# Fitting a nanobody to the chloroplast ATP synthase epsilon chain

An exposed β-sheet poses an awkward chemical problem: a binder has to shield its nonpolar side chains from water without crowding them, while leaving the polar groups nearby with suitable partners. The site here, on the chloroplast ATP synthase epsilon chain of Euglena gracilis, is mostly strands, with leucine, isoleucine and phenylalanine lying among glutamates and asparagines. All structures and outcomes below are a model's predictions, plausible but never checked by experiment.

Target sequence: MTLDVSIIIPERVFWEKRVEEIILPTLSGQMGVLKDHIPILTGLDIGIILVRQKSSSDWTSLVVTGGFALINSNNVTILVNEAEFGSEINVEQAQISYNSSKHALEMNKDIKRKFELTLNLKKARARFQVTQLKK

Starting nanobody (VHH): EVQLVESGGGLVQPGGSLTLSCAASGSILSLNIMAWYRQAPGKKRELVAGITTGGSTGYADSVKGRFTISRDNAKNSVYLQMNSLRAEDTAVYYCAVFQLGPRVKGHWGQGTLVTVSS

Predicted structure:
């Protein structure tokens, strides 16, 4: 038995696959899901989703922003605001964005902007980190 | 076919409260997630809150502690209680239902406008 995974953004179903394992970026850390996991609704942090399909030893990676994951009866339904395949991210551009976002937060003295800059940094860090993963 | 109708939007002062309602009609699988999204001018639509048939809830960080989602399964209705409203909460709010069958099927309402302004 495997997991039926659906990743949904407001515009469309971004990705659907039958997989053996999914790793979710929850607010309390990484959460691995295999078949027969207990039912749970969990919040997702900005971060990296990793999935391993049955016919592959390779992991597919996705960067996601803000959302929820529902796990029930070997169905994993993921509702996120944005999703992007790690393989489609340009490493040079991702590193530039990460360095810029880090600098912007470090130099920021406006308390009203701190939350926004923190989210920008989290996203840029995840996008850069995913380009550093190896097969 | 599933239809969703939102109501309860309007103009409110900062610090005020509103309750949004969404009624779903049509044939809906008992296993589903109902959710509220919002879209501010010039921004992408974002997830605000979700609730399962069993009553489990999740919230975006920006609204946690201020907004409460609830549902009435007998009426196929979902509600969003919005307290301590801020100008940044100004948006069109959309109700959605995601039916959890062999394929996930999503349906959206037309949206209801919430304006938070002095």
């Amino acid at each position: 038995m495997t997991l039926d995974v659906s990743i949904i953004i407001p515009e469309r179903v971004f990705w659907e696959k039958r997989v053996e394992e999914i790793i979710l970026p929850t607010l309390s850390g990484q959460m691995g899901v295999l078949k027969d996991h207990i039912p749970i609704l969990t919040g997702l942090d900005i971060g990296i989703i990793l999935v391993r399909q049955k016919s592959s030893s390779d992991w597919t990676s996705l960067v996601v922003t803000g959302g929820f994951a529902l796990i029930n009866s070997n169905n994993v339904t993921i509702l996120v605001n944005e999703a992007e395949f790690g393989s489609e991210i340009n490493v040079e551009q991702a590193q530039i964005s990460y360095n810029s976002s880090k600098h912007a937060l470090e130099m920021n003295k406006d308390i009203k902007r701190k939350f926004e800059l923190t989210l920008n940094l989290k996203k840029a860090r995840a996008r850069f980190q995913v380009t550093q993963l190896k097969k | 076919e599933v239809q969703l109708v939102e109501s309860g939007g309007g103009l409110v002062q900062p610090g005020g409260s509103l309750t949004l309602s969404c009624a779903a009609s049509g044939s809906i699988l008992s296993l589903n997630i109902m959710a509220w999204y919002r879209q501010a001018p010039g921004k992408k639509r974002e997830l605000v809150a979700g609730i399962t048939t069993g009553g489990s809830t999740g919230y975006a960080d920006s609204v946690k502690g201020r907004f409460t989602i609830s549902r009435d399964n007998a009426k196929n209705s979902v509600y969003l209680q919005m307290n301590s409203l801020r100008a940044e909460d100004t948006a069109v709010y959309y109700c959605a239902v995601f039916q959890l069958g062999p394929r996930v099927k999503g349906h959206w309402g037309q949206g209801t406008l919430v304006t938070v302004s002095s």

Residues are numbered sequentially along each chain, not by an antibody scheme. Every mutation was in the nanobody, and each variant was made from and compared with the baseline, meaning the best design up to that point.

## 1. I33K and G58L

In CDR1, I33 lay against the target's L70 and L79, while G58 in CDR2 only grazed target L41 and F68. Together, I33K and G58L were predicted to impair binding severely, and the starting design remained the baseline.

The model found no reliable placement for this variant, so there were no new contacts to read. Burying a lysine charge among leucines could be costly, as could forcing leucine into a glycine's space, but the pair did not separate these explanations.

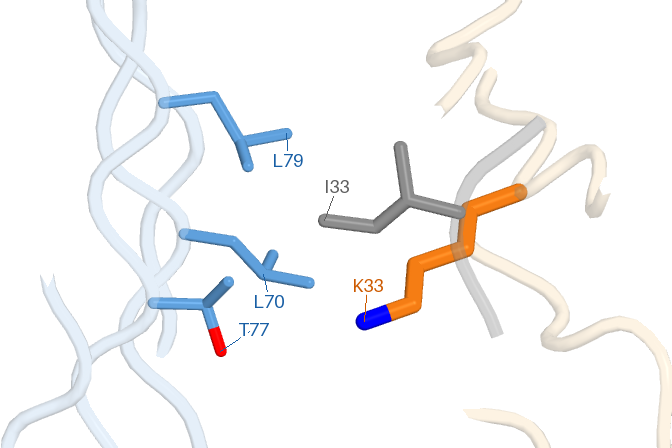
I33K beside target L70, T77 and L79, with the old side chain in gray, the new one in orange and target residues in blue. The close-ups each come from a single predicted structure, whose polar contacts are dashed; the discussion ignores those that don't recur across predictions.

## 2. G58A and F98H

G58A added a methyl group to the glycine skimming target L41 and F68, and F98H replaced a CDR3 ring that touched target I8 and L79. Predicted affinity was much higher, and both mutations were carried forward.

A58 now sat firmly against target L41 and F68, whereas H98 kept target L79 but let go of I8. The methyl probably filled a small hydrophobic gap, although this variant alone could not assign the credit.

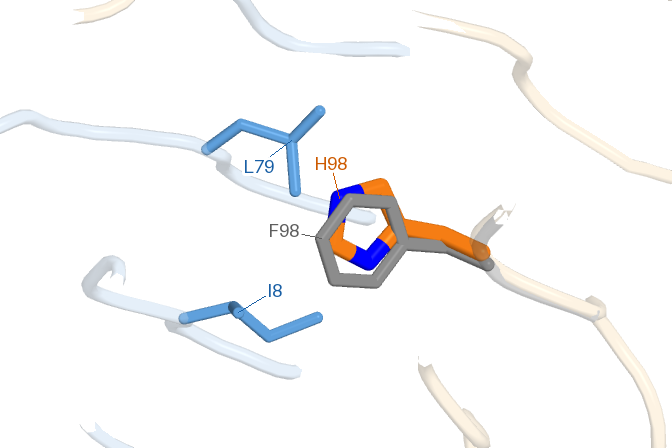
F98H with target I8 and L79.

## 3. A58V and V104I

Two nonpolar side chains grew: A58, which touched target L41 and F68, and V104 in CDR3, which touched target I8. The pair lowered predicted affinity sharply and was dropped.

Both new residues kept those partners, but the surroundings shifted. The binder's framework L47 lost target L79, while binder I33 reached target F68 and binder S62 reached target F115. A branched valine at 58 may have wedged the surfaces into a poorer fit, though I104 could share the blame.

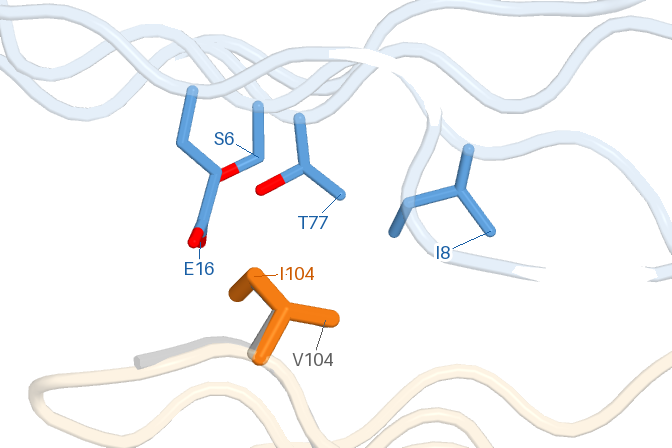
V104I among target S6, I8, E16 and T77.

## 4. H98F

H98, resting on target L79, was returned to phenylalanine. Predicted affinity was essentially unchanged, so the baseline kept histidine.

F98 touched both target I8 and L79, binder P102 met target D4, and binder V104 formed a backbone hydrogen bond with target E16, all without net benefit. Because this variant differed from the start only by G58A, it pointed to the alanine as the main source of the gain in variant 2.

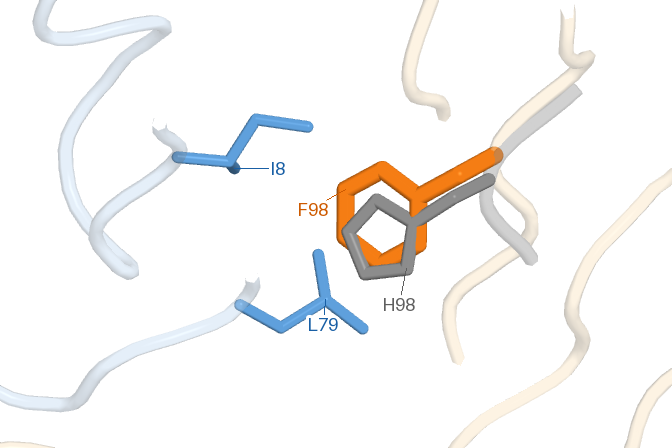
H98F next to target I8 and L79.

## 5. R103Y

R103 in CDR3 formed a salt bridge with target E16. Replacing it with tyrosine was predicted to impair binding, and arginine stayed.

Y103 made only marginal contact with the glutamate. Losing the charge pair may have contributed, but so may the difficulty of accommodating a rigid aromatic ring at this point in the loop.

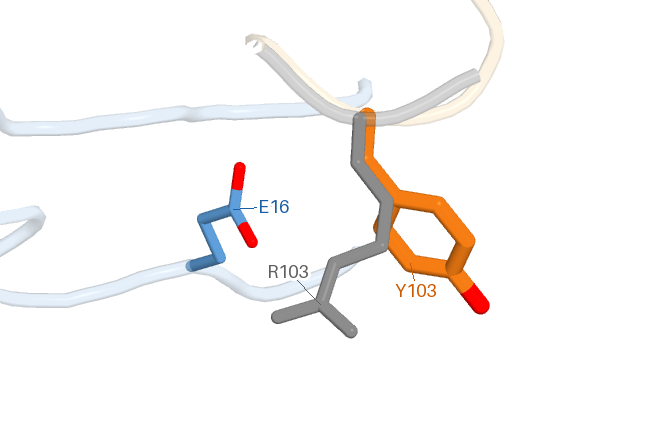
R103Y and target E16.

## 6. H98V

Valine took the place of the histidine ring lying on target L79. Predicted affinity fell steeply, leaving the baseline as it was.

V98 touched target I8 instead of L79. Binder I33 also lost target L79, and at target I8 the binder's V104 gave way to its W108. A short, β-branched side chain probably could not support the neighboring packing as a flat ring did.

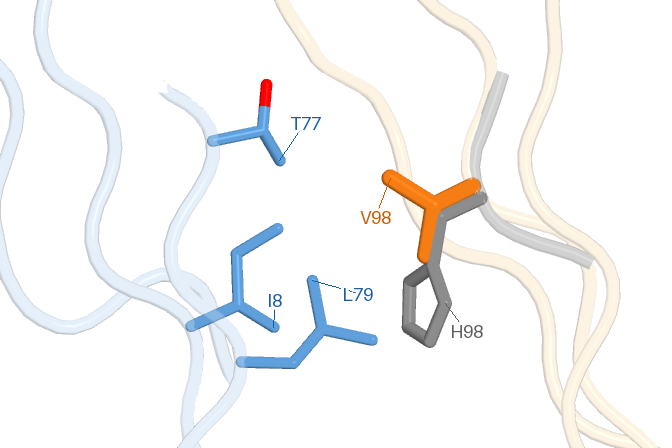
H98V with target I8, T77 and L79.

## 7. T52V and R103L

T52V swapped a hydroxyl for a methyl in a CDR2 residue touching target L41 and L70, while R103L removed the arginine paired with target E16. The combination made little difference to predicted affinity, and neither mutation was kept.

V52 held the same target leucines, and L103 hardly reached the glutamate. Either the salt bridge was dispensable or the more hydrophobic valine offset its loss. Lost charge was therefore not a certain explanation for variant 5.

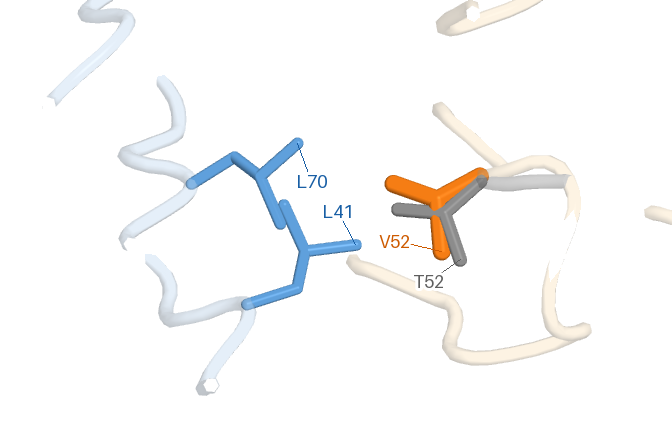
T52V beside target L41 and L70.

## 8. S56L

S56 in CDR2, a small polar residue against target L41, became leucine. This was predicted to improve binding, and L56 joined A58 and H98 in the baseline.

The leucine retained target L41 and extended to P39 and I40. It likely helped by covering nonpolar surface that serine was too short to reach.

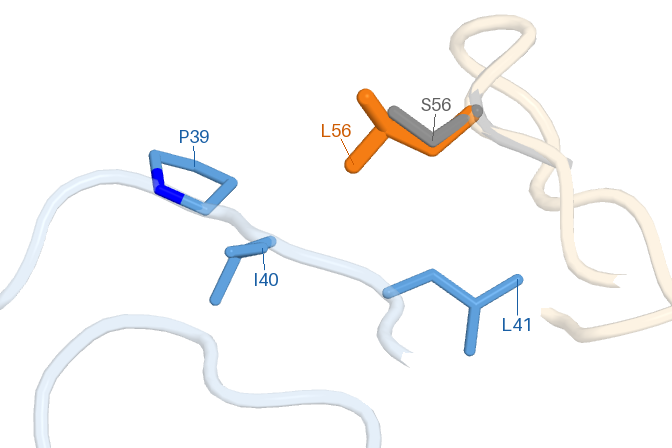
S56L with target P39, I40 and L41.

## 9. T57M and H98V

T57 in CDR2, which only brushed target L41, became methionine, and H98, on target L79, became valine. Predicted affinity was far lower, and both mutations were discarded.

M57 remained peripheral. V98 kept target L79 this time, yet binder I33 again lost it. New contacts from binder L47, V104 and W108 to target V80, S6 and I8, respectively, did not compensate. Variant 6 made valine the likelier culprit, without clearing methionine.

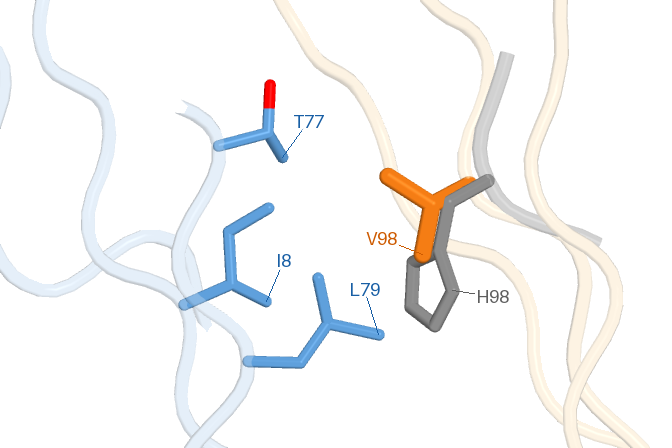
H98V near target I8, T77 and L79.

## 10. H98F

With L56 now present, phenylalanine again replaced the histidine contacting target L79. Here the mutation was predicted to impair binding, so H98 was retained.

F98 touched target L79 without reaching I8 as it had in variant 4. Since histidine had the same partner, the contacts did not explain the decline. A substitution that is neutral in one background need not be neutral in another.

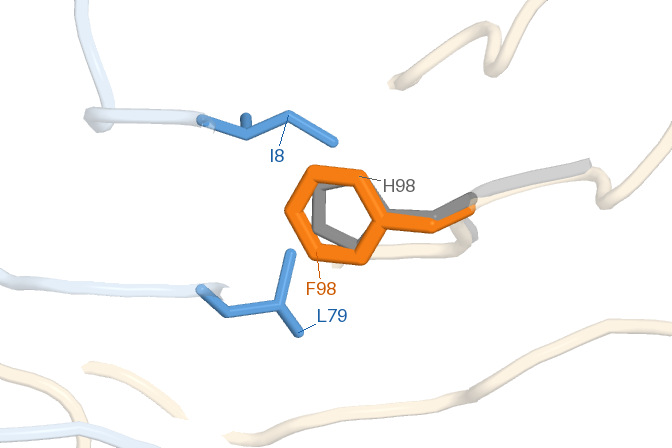
H98F alongside target I8 and L79.

## 11. A58N

The alanine tucked against target L41 and F68 was changed to the larger, polar asparagine. A large drop in predicted affinity followed, and alanine stayed.

N58 kept target F68 but lost L41. Binder L47 came away from target G67 and L79, and binder K44 from target E82. Meanwhile, binder I33 met target F68, and binder D61 and S62 met target F115. The resemblance to variant 3 suggested that extra bulk at 58 displaced the nanobody, perhaps with an added cost for burying an amide.

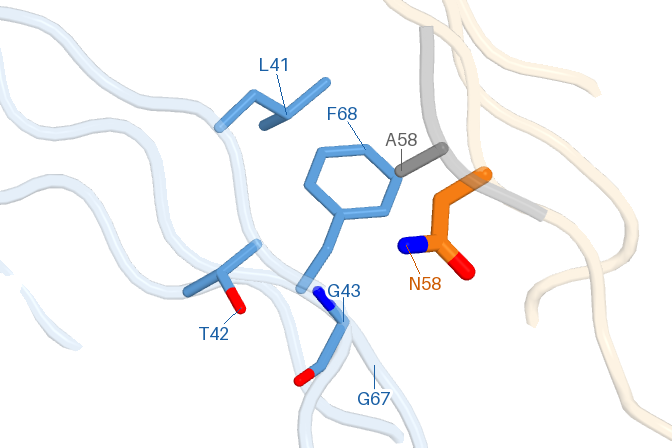
A58N among target L41, T42, G43, G67 and F68.

## 12. H98W

Tryptophan, the largest aromatic residue, replaced the histidine on target L79. Predicted affinity stayed about level, and the baseline did not change.

W98 spanned target I8 and L79, and binder S62 picked up target F115. Position 98 apparently had room for a bigger ring but gained nothing from it. Set beside the valine results, this suggested that shape mattered more than hydrophobicity alone.

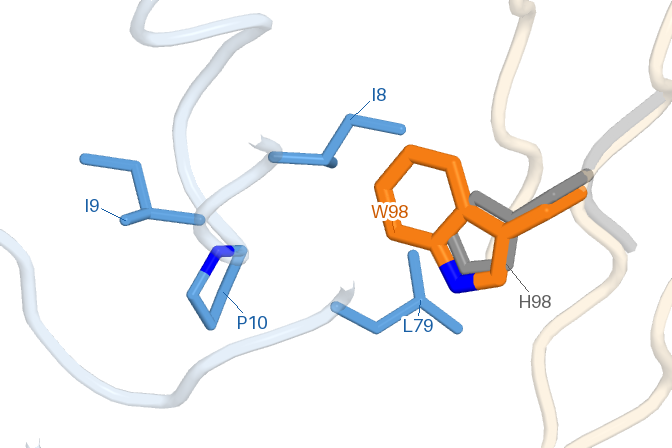
H98W with target I8, I9, P10 and L79.

## 13. T57L

T57, in glancing contact with target L41, was mutated to leucine. The variant had lower predicted affinity and was set aside.

L57 engaged that target leucine no more closely, so the contacts offered no explanation. Threonine favors extended backbone conformations and may have helped hold binder L56 and A58 in place, a role that leucine, or the earlier methionine, might fill less well.

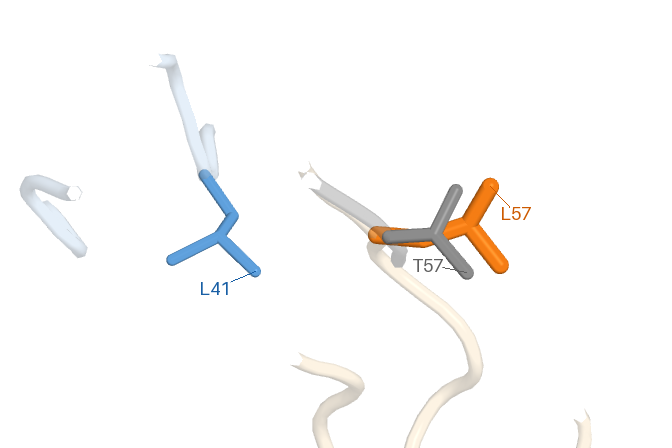
T57L near target L41.

## 14. I33T

I33, which lay across target L70 and L79, became threonine, still β-branched but smaller and polar. The change was predicted to impair binding greatly, and isoleucine was kept.

As with the variant containing I33K, the model could not settle on a trustworthy bound arrangement. This time the mutation stood alone, which supported the inference that I33 was a hydrophobic anchor.

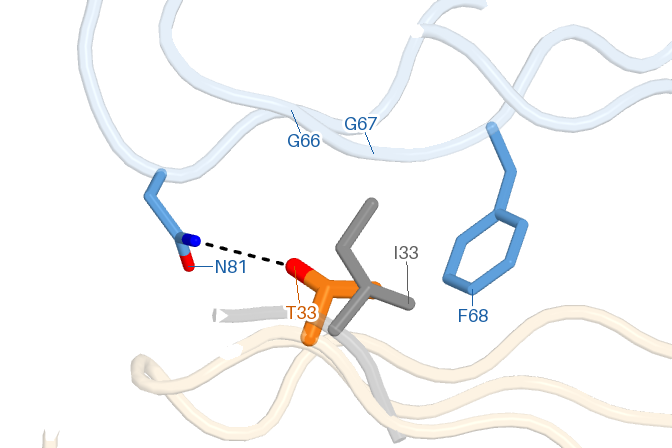
I33T, with the old binder laid onto the new pose, near target G66, G67, F68 and N81.

## 15. Y59L

Y59 in CDR2 made only slight contact with target F68 before it was replaced by leucine. There was no appreciable change in predicted affinity, and tyrosine remained in the baseline.

L59 was similarly peripheral. Elsewhere, binder S62 gained target F115 and binder L100 lost target T77. The tyrosine ring seemed to contribute little to the interface.

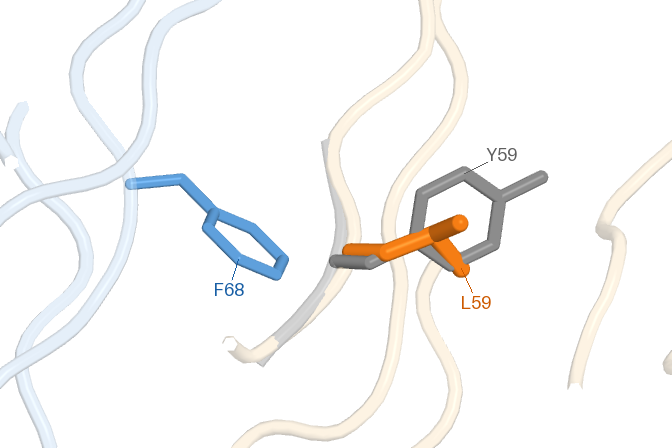
Y59L beside target F68.

## 16. L100K

L100 in CDR3 rested against target T77 and was exchanged for lysine. Predicted affinity was slightly higher, and the mutation was kept.

K100 formed a salt bridge with target E16 and touched N75. Binder L31 gained target N72, binder H98 gained target I8, and binder I33 traded target L70 for L41, while binder K44 lost target E82. Lysine plausibly suited this polar edge of the sheet, with the losses elsewhere perhaps limiting the benefit.

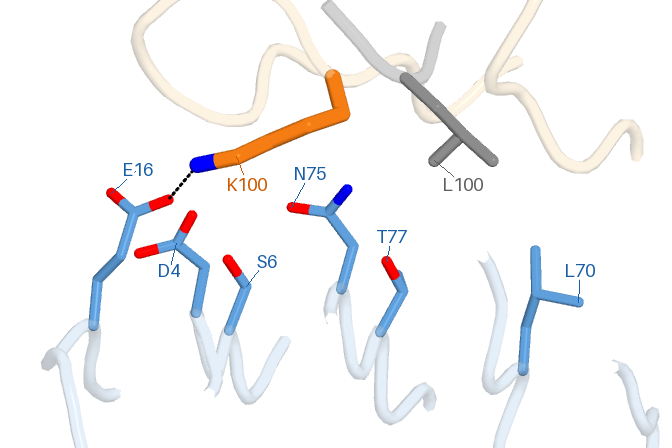
L100K among target D4, S6, E16, L70, N75 and T77.

## The final design and what the predictions favor

The best design overall carried S56L, G58A, F98H and L100K. Its predicted affinity was much higher than that of the start, and its interface was modelled with confidence.

Final nanobody: EVQLVESGGGLVQPGGSLTLSCAASGSILSLNIMAWYRQAPGKKRELVAGITTGGLTAYADSVKGRFTISRDNAKNSVYLQMNSLRAEDTAVYYCAVHQKGPRVKGHWGQGTLVTVSS

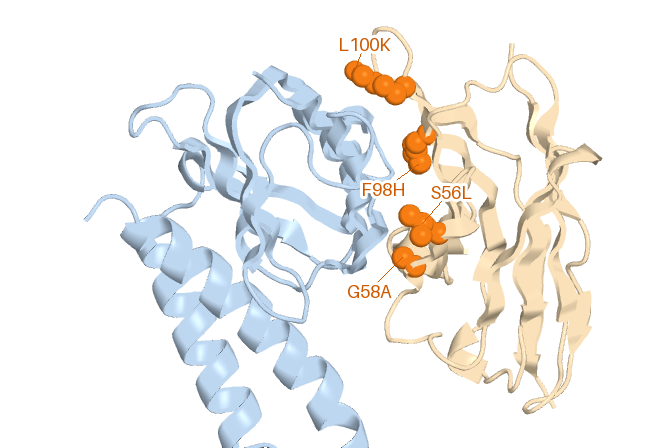
The whole final complex, with the target in pale blue, the binder in pale orange and the side chains that differ from the start as orange spheres.

The predictions favor a closely fitted, mostly nonpolar cover over target I8, L41, F68, L70 and L79. On the binder, that means isoleucine at 33, a side chain as small as alanine at 58, and a longer hydrophobe such as leucine at 56. Position 98 prefers a ring, with histidine and tryptophan about equal and phenylalanine dependent on background. Binder T52 and V104 complete the cover.

The framework also takes part, although it was never varied. Binder L47 lies over target G67, F68 and L79 and makes a backbone hydrogen bond to target N81, while binder Y37, R45 and W108 surround target P10. At the polar edge near target E16, the predictions modestly favor lysine at binder position 100, and they prefer arginine to tyrosine at 103.

The binder changes they disfavor are polar or charged residues at 33, side chains larger than alanine at 58, valine at 98 and long hydrophobes in place of T57. Added bulk is favored where it reaches uncovered nonpolar surface without disturbing the binder's hold on target L79.